The target is 7,8-dihydroneopterin aldolase from Pseudomonadota.

Target sequence: MPKERPMLTTIQIAGLQTYGYHGLFEEERSLGQKFIFDIEAELQPVETHRDDRLDSSVRYDAVADTVVQLAGAAQYQTLETLAEAVAIGLLEQFAAIDTIAVAVSKFSPPVAHTLERLGVKIALERRNLPCAAPIRRDLAQA

Starting minibinder sequence: SEDDLSPEQVEERLRRIEERALRRHDRLAEHDEDEEAIRETRRKLRRAAAWALRLYREKGMPPRLTFRFLRQLFQDLLDHYRNR

Co-folded model of the target and the binder:
């Protein structure tokens, strides 16, 4: 008899600050600026966490390190492309993640409006990864 | 208040904001041996000030928002230099 109530686990990383060179203004791509990431990684369902083992889950510090690396490895003109690249990279590197939500914003956007942050949010399910995705990914390890 | 400043007053204020950021950078760099990073960051501070002036003049950014934008960008640039 299949279990009806698997445990759904979401890893949350909020307010992760990175320095990057993304943007439509040439000055953004040459000077750089602070970007803020909010990540929600929904893991494949499990029945329990009672085995109390780190290797039974995804390390949230490894997820954060991966975001910083992906955001720093390239230069994009749009936040949509940046968010998508990070989302795809996280799904490819962490096989246990089933769905990823990536929000990225500029802390100091060059706009003529009073606002706290300006950004985009995307969500990507593993089943919708691009066809070119590698077959296997090593999970990030400490 | 600040949105009532003349263009000349706005430009003078941006220059003063830039001067403060350059002095802060000079203090942070006092014992730093990485002369390339020091020069690069100083160049970026000057370019950021020039950009803020263009946003004000060409894109119609209100003075108050222009000052806030530049101060925050300077903070980001100086934090990046410090944390390299």
């Amino acid at each position: 008899m299949p279990k009806e109530r698997p445990m759904l686990t979401t890893i949350q990383i909020a307010g992760l600050q990175t320095y990057g060179y993304h943007g439509l203004f040439e000055e953004e791509r040459s000077l750089g600026q602070k970007f803020i990431f909010d990540i929600e990684a929904e893991l494949q369902p499990v029945e329990t966490h009672r085995d109390d083992r780190l290797d039974s889950s995804v390390r949230y510090d490894a997820v954060a390190d991966t975001v910083v690396q992906l955001a720093g490895a390239a230069q994009y003109q749009t936040l949509e492309t940046l968010a998508e690249a990070v989302a795809i990279g996280l799904l490819e590197q962490f096989a246990a993640i089933d769905t990823i939500a990536v929000a990225v914003s500029k802390f100091s956007p060059p706009v003529a409006h009073t606002l706290e942050r300006l950004g985009v949010k995307i969500a990507l399910e593993r089943r919708n990864l691009p066809c070119a995705a590698p077959i296997r990914r090593d999970l990030a390890q400490a | 208040s600040e949105d009532d400043l003349s263009p000349e007053q706005v430009e003078e204020r941006l220059r003063r904001i830039e001067e403060r950021a350059l002095r802060r950078h000079d203090r942070l760099a006092e014992h730093d041996e990485d002369e390339e990073a020091i020069r690069e960051t100083r160049r970026k501070l000057r370019r950021a000030a020039a950009w803020a002036l263009r946003l004000y003049r060409e894109k119609g950014m209100p003075p108050r928002l222009t000052f806030r934008f530049l101060r925050q960008l300077f903070q980001d640039l100086l934090d990046h230099y410090r944390n390299r």

All structures and outcomes described here are computed rather than measured, and come from assessing the interface in predicted complexes.

Mutating binder tryptophan 51 to asparagine makes predicted binding far weaker than that of the starting design, the initial baseline. From the binder's second helix, Trp51 lies against target Phe25, Glu27, Glu28, Leu31 and Pro110. The mutant cannot be placed reliably on the target, probably because a small polar amide cannot cover the surface that the broad indole ring does.

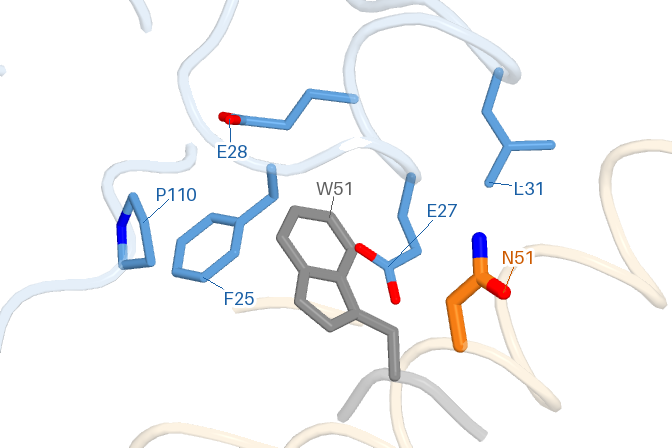
Binder tryptophan 51 to asparagine, with the old side chain in gray, the new one in orange and target Phe25, Glu27, Glu28, Leu31 and Pro110 in blue. Throughout, dashed lines are the polar contacts of just the one model drawn; the discussion ignores those that don't recur across predictions.

Changing binder tryptophan 51 to lysine also brings a large predicted loss, and the binding mode is again uncertain. Lysine could in principle pair with target Glu27 or Glu28, but complementary charge appears to be no substitute for a flat ring against the neighboring nonpolar residues.

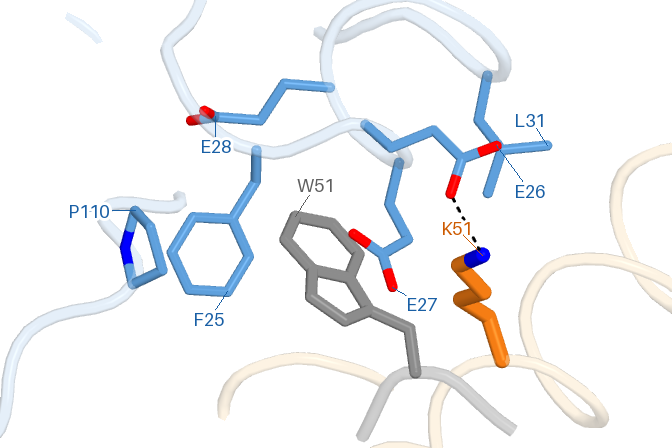
Binder tryptophan 51 to lysine, with target Phe25, Glu26, Glu27, Glu28, Leu31 and Pro110.

With binder lysine 44 to valine and glutamine 72 to tyrosine, predicted affinity falls. Val44, in the second helix, still touches target Leu31, while Tyr72, in the third, keeps the glutamine's contact with target Ser108 but loses Phe107. Elsewhere, binder Trp51 parts from target Leu31, and binder Asp76 loses its hydrogen bond to the backbone of target Lys34. The pair may shift how the helices sit, though neither mutation can be blamed alone.

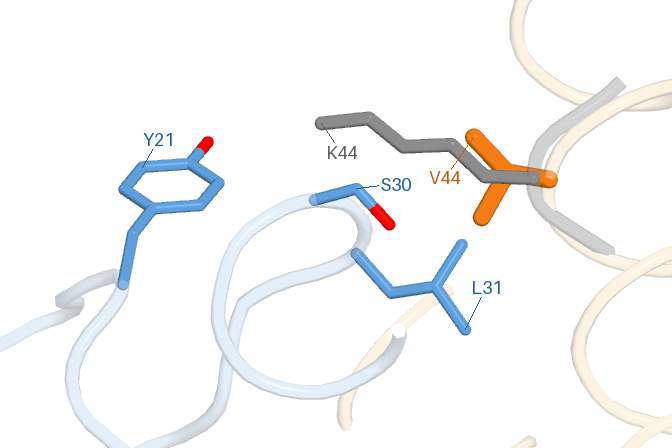
Binder lysine 44 to valine, with target Tyr21, Ser30 and Leu31.

The mutant combining binder proline 62 to leucine and aspartate 79 to leucine comes out behind in the prediction. In the baseline, Pro62 in the loop before the third helix rests on target Ala112, and Asp79 in that helix forms a salt bridge with target Lys34. Neither leucine holds a stable contact, so the added hydrophobic surface seems to offer nothing in return.

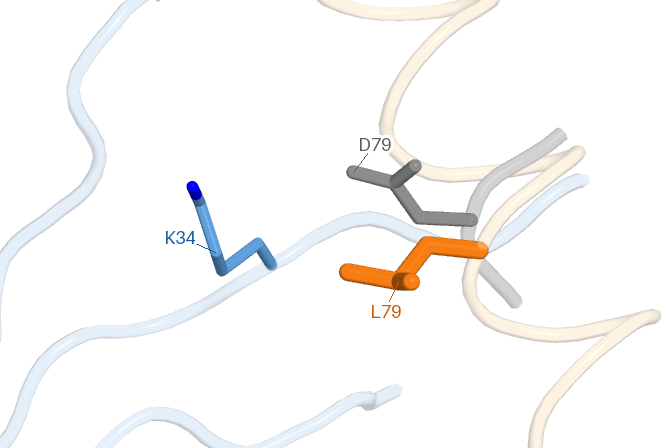
Binder aspartate 79 to leucine, with target Lys34.

Predicted affinity falls sharply for binder tryptophan 51 to arginine together with leucine 77 to valine. Leu77, in the third helix, only grazes target Tyr19 and Leu31 in the baseline, and the mutant has no dependable docked arrangement. Given the single mutants at position 51, losing the indole is the likelier cause, although Val77 may contribute.

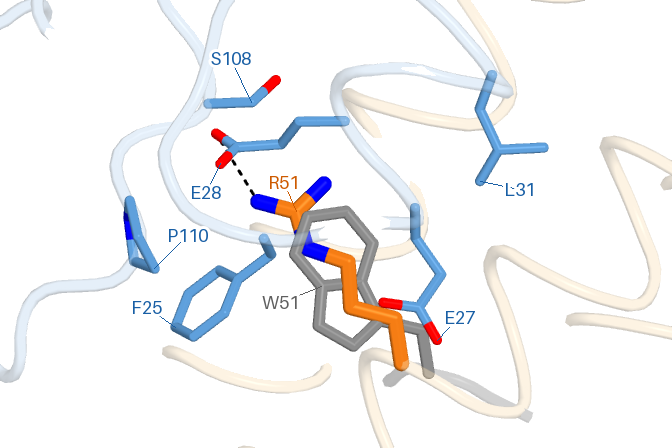
Binder tryptophan 51 to arginine, with target Phe25, Glu27, Glu28, Leu31, Ser108 and Pro110.

Binder glutamine 72 to valine and leucine 73 to alanine leave predicted binding about the same. Val72 retains target Ser108 but not Phe107, and Ala73 gives up faint contacts with target Leu31, Gly32 and Ser108. Binder Arg68 moves its hydrogen bond from the backbone of target Leu115 to that of Phe107. This stretch of the third helix appears to tolerate smaller side chains, but the mutations are not kept.

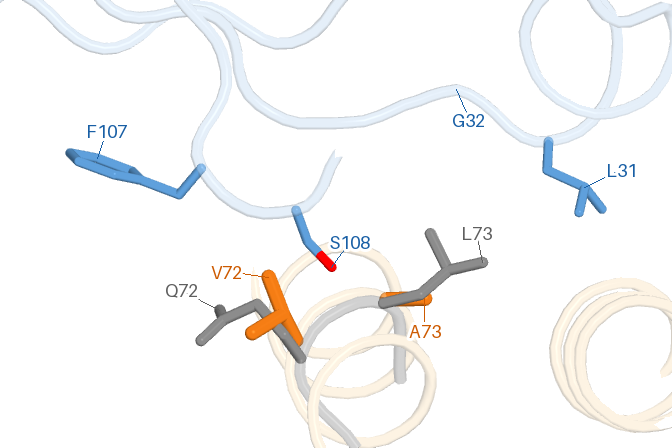
Binder glutamine 72 to valine and leucine 73 to alanine, with target Leu31, Gly32, Phe107 and Ser108.

A large predicted loss follows binder phenylalanine 69 to aspartate and histidine 80 to aspartate. Both lie in the third helix, where Phe69 covers target Ser108, Pro109 and Pro110, and His80 leans on target Tyr19. The prediction no longer settles on a trustworthy complex. Short, charged carboxylates are probably poor replacements for rings against proline and tyrosine, but the share of each mutation is unknown.

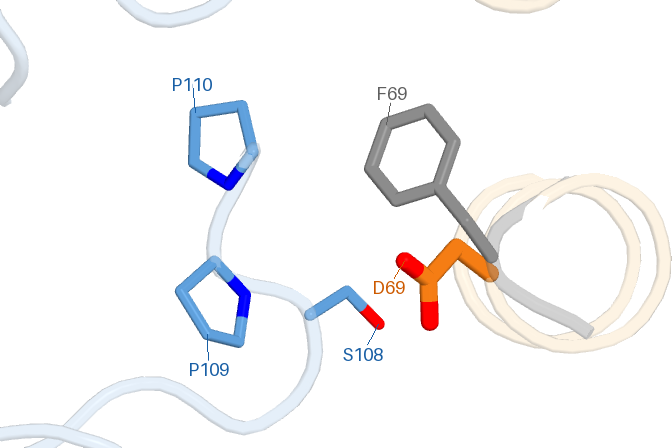
Binder phenylalanine 69 to aspartate, with target Ser108, Pro109 and Pro110.

With binder methionine 61 to phenylalanine, predicted affinity rises. The loop methionine touches target Pro110 and Val111, and the phenylalanine keeps both while also reaching Ala112. A rigid aromatic ring plausibly fits this nonpolar target loop better than a flexible chain, enough to outweigh the lost contact between binder Arg47 and target Leu31. This mutant becomes the baseline.

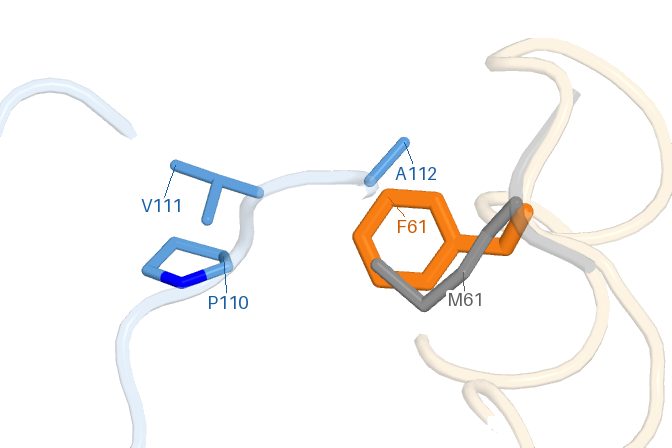
Binder methionine 61 to phenylalanine, with target Pro110, Val111 and Ala112.

Combining binder arginine 47 to alanine with phenylalanine 61 to tyrosine makes predicted binding weaker. Arg47, in the second helix, hydrogen-bonds to target Ser30, whereas alanine merely brushes Leu31. Tyr61 preserves the ring's packing and adds a hydrogen bond to the backbone of target Pro110. Removing the arginine may be the main cost, but a penalty for burying the tyrosine hydroxyl cannot be excluded.

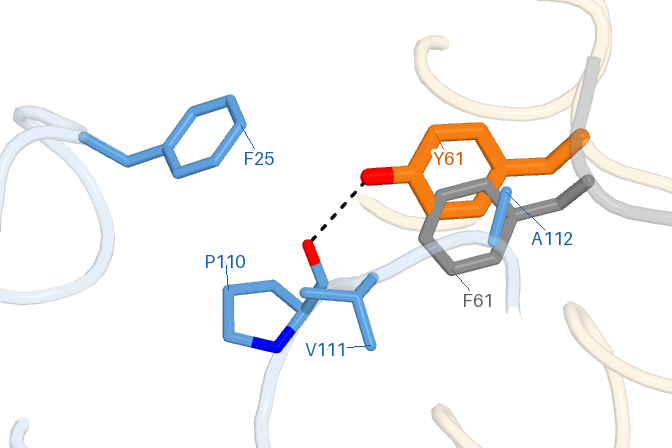
Binder phenylalanine 61 to tyrosine, with target Phe25, Pro110, Val111 and Ala112.

The mutant carrying binder lysine 59 to arginine and glutamine 72 to arginine comes out ahead in the prediction. At the end of the second helix, Lys59 scarcely reaches target Ala112, while Arg59 lies against target Phe25. Position 72 trades packing on target Ser108 for a hydrogen bond to the backbone of Phe107. Arginine's flat guanidinium group suits both aromatic rings and backbone carbonyls, so either mutation could be responsible. Both enter the baseline.

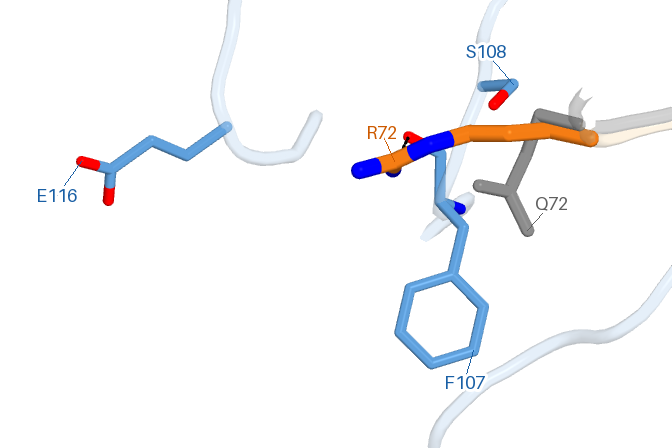
Binder glutamine 72 to arginine, with target Phe107, Ser108 and Glu116.

Binder lysine 44 to phenylalanine gives a predicted loss. Either side chain contacts target Leu31, but in the mutant binder Trp51 no longer does. Binder Asp76 also exchanges its hydrogen bond to the backbone of target Lys34 for a salt bridge with that residue. The Val44 double mutant loses these same contacts, suggesting that a hydrophobic replacement here can disturb other parts of the interface.

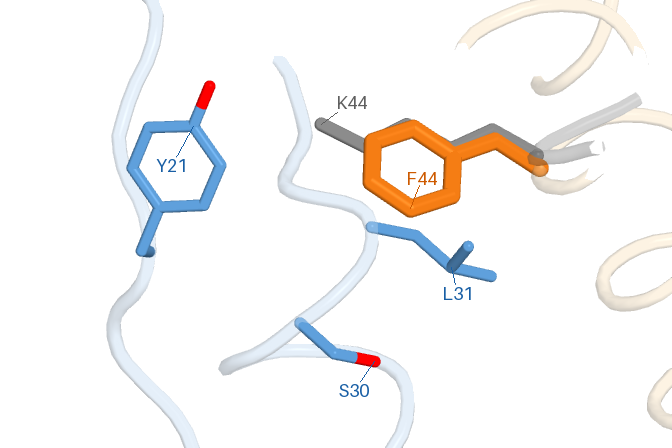
Binder lysine 44 to phenylalanine, with target Tyr21, Ser30 and Leu31.

Predicted affinity is essentially unchanged by binder arginine 72 to alanine. The hydrogen bond to the backbone of target Phe107 disappears, leaving only a marginal contact with Ser108. That bond seems to add little in this baseline, which hints that Arg59 matters more to the earlier gain. The baseline retains Arg72.

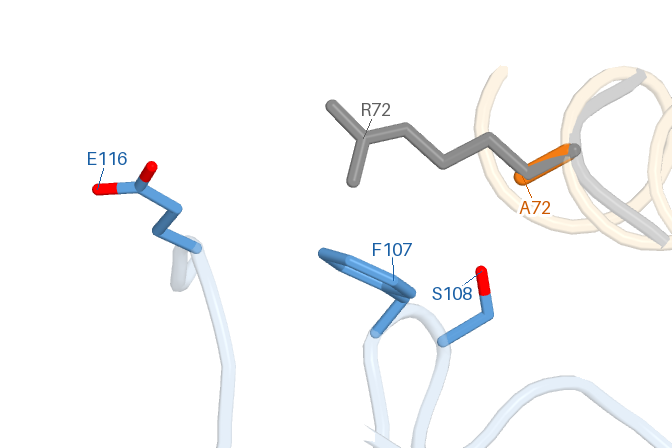
Binder arginine 72 to alanine, with target Phe107, Ser108 and Glu116.

With binder leucine 65 to alanine and arginine 68 to glutamine, predicted binding is stronger. Early in the third helix, Ala65 maintains the leucine's contacts with target Ala112 and His113. Arg68 only skims target Leu115 in the baseline, whereas Gln68 hydrogen-bonds to its backbone and packs against Thr114. Farther away, binder Lys44 gains a hydrogen bond to the backbone of target Leu31, and binder Arg47 and Pro62 regain target Leu31 and Ala112, respectively. The smaller side chains may together let the binder seat more closely, and both are carried forward.

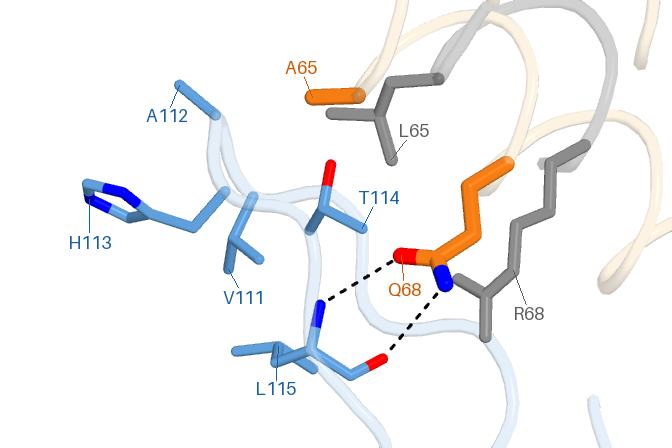
Binder leucine 65 to alanine and arginine 68 to glutamine, with target Val111, Ala112, His113, Thr114 and Leu115.

Binder alanine 65 to tryptophan, paired with arginine 72 to lysine, comes out far behind in the prediction. Trp65 spreads over target Pro110, Val111 and Ala112 and hydrogen-bonds to the backbone of Val111 and His113. In this baseline, however, Arg72 bonds to the backbone of target Phe107, Leu115 and Glu116 and packs against Phe107, Ser108 and Glu116; lysine keeps only the Phe107 bond. The contacts just gained by binder Lys44, Arg47 and Pro62 also vanish. The bulky indole may wedge the partners apart despite its own contacts, the lysine may be unable to sustain the arginine's network, or both.

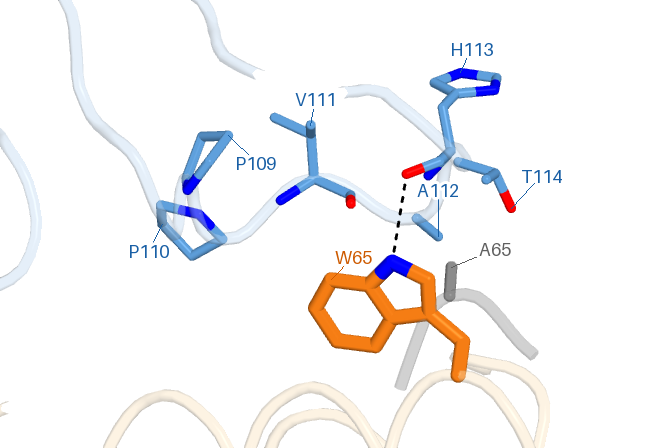
Binder alanine 65 to tryptophan, with target Pro109 through Thr114.

Predicted affinity falls steeply with binder tryptophan 51 to leucine and leucine 55 to valine. Val55, a helical turn from position 51, still meets target Phe25, but Leu51 reaches only Phe25 and Glu27, leaving Glu28, Leu31 and Pro110. Binder Lys44 and Arg47 also lose interactions with target Leu31, and binder Arg72 stops packing against target Phe107. New contacts from binder Arg72 to target Ser108 and binder Leu77 to target Leu31 do not compensate. Hydrophobicity alone thus seems insufficient at position 51, although Val55 may share the cost.

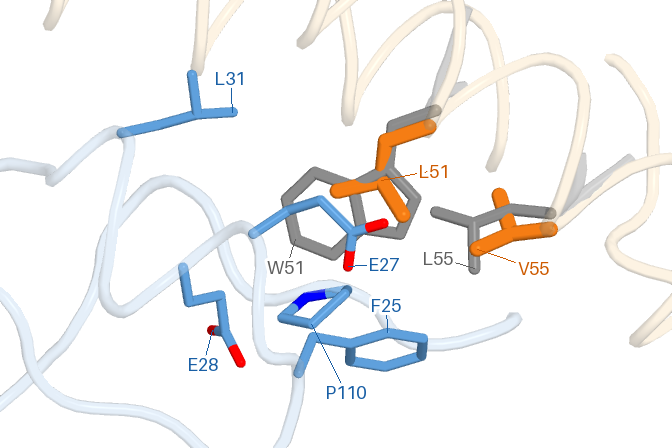
Binder tryptophan 51 to leucine and leucine 55 to valine, with target Phe25, Glu27, Glu28, Leu31 and Pro110.

The mutant with binder lysine 44 to phenylalanine and arginine 54 to lysine is about level with the baseline in the prediction. Lys54, in the second helix, preserves the salt bridge to target Glu27. Phe44 touches target Leu31 without the lysine's hydrogen bond, and binder Trp51 again loses Leu31. The contacts do not explain why Phe44 is tolerated here, where both the baseline and position 54 differ. Neither mutation is kept.

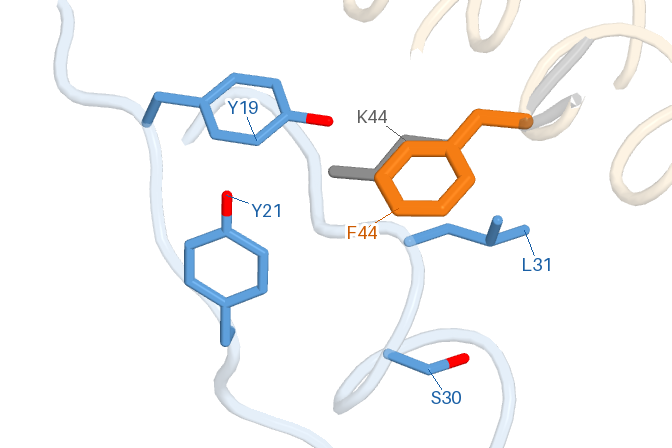
Binder lysine 44 to phenylalanine, with target Tyr19, Tyr21, Ser30 and Leu31.

The best design overall carries methionine 61 to phenylalanine, lysine 59 to arginine, glutamine 72 to arginine, leucine 65 to alanine and arginine 68 to glutamine. Its predicted binding is far stronger than that of the starting design, and its interface is modelled with confidence.

Final sequence: SEDDLSPEQVEERLRRIEERALRRHDRLAEHDEDEEAIRETRRKLRRAAAWALRLYRERGFPPRATFQFLRRLFQDLLDHYRNR

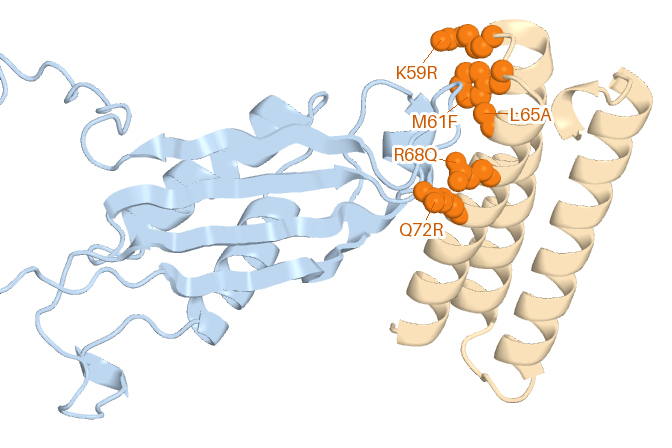
The whole final complex, with the target in pale blue, the binder in pale orange and side chains that differ from the start as orange spheres.

Against this target, the predictions favor aromatic side chains gathered around target Pro110. Binder Trp51 links that residue to target Phe25 and Leu31, and binder Phe61 covers target Pro110 through Ala112, with stronger predicted binding than methionine. Binder Phe69 covers target Ser108 through Pro110, though it is tested only together with binder His80, which meets target Tyr19.

Around this core, the predictions favor a small residue at binder position 65 paired with glutamine at 68, which bonds to the target backbone. They also favor binder Arg59 against target Phe25 together with binder Arg72, whose contribution may depend on its neighbors. The preferred design retains binder Lys44 and Arg47 beside target Leu31, a positive charge at 54 facing target Glu27, and aspartates at 76 and 79 facing target Lys34.

The predictions disfavor every tested mutant lacking binder Trp51, aspartates in place of the rings at 69 and 80, leucines at 62 and 79 together, and tryptophan at 65 combined with lysine at 72. No mutant with a hydrophobic residue at 44 gives a predicted gain, and new local contacts need to be weighed against those lost across the rest of the interface.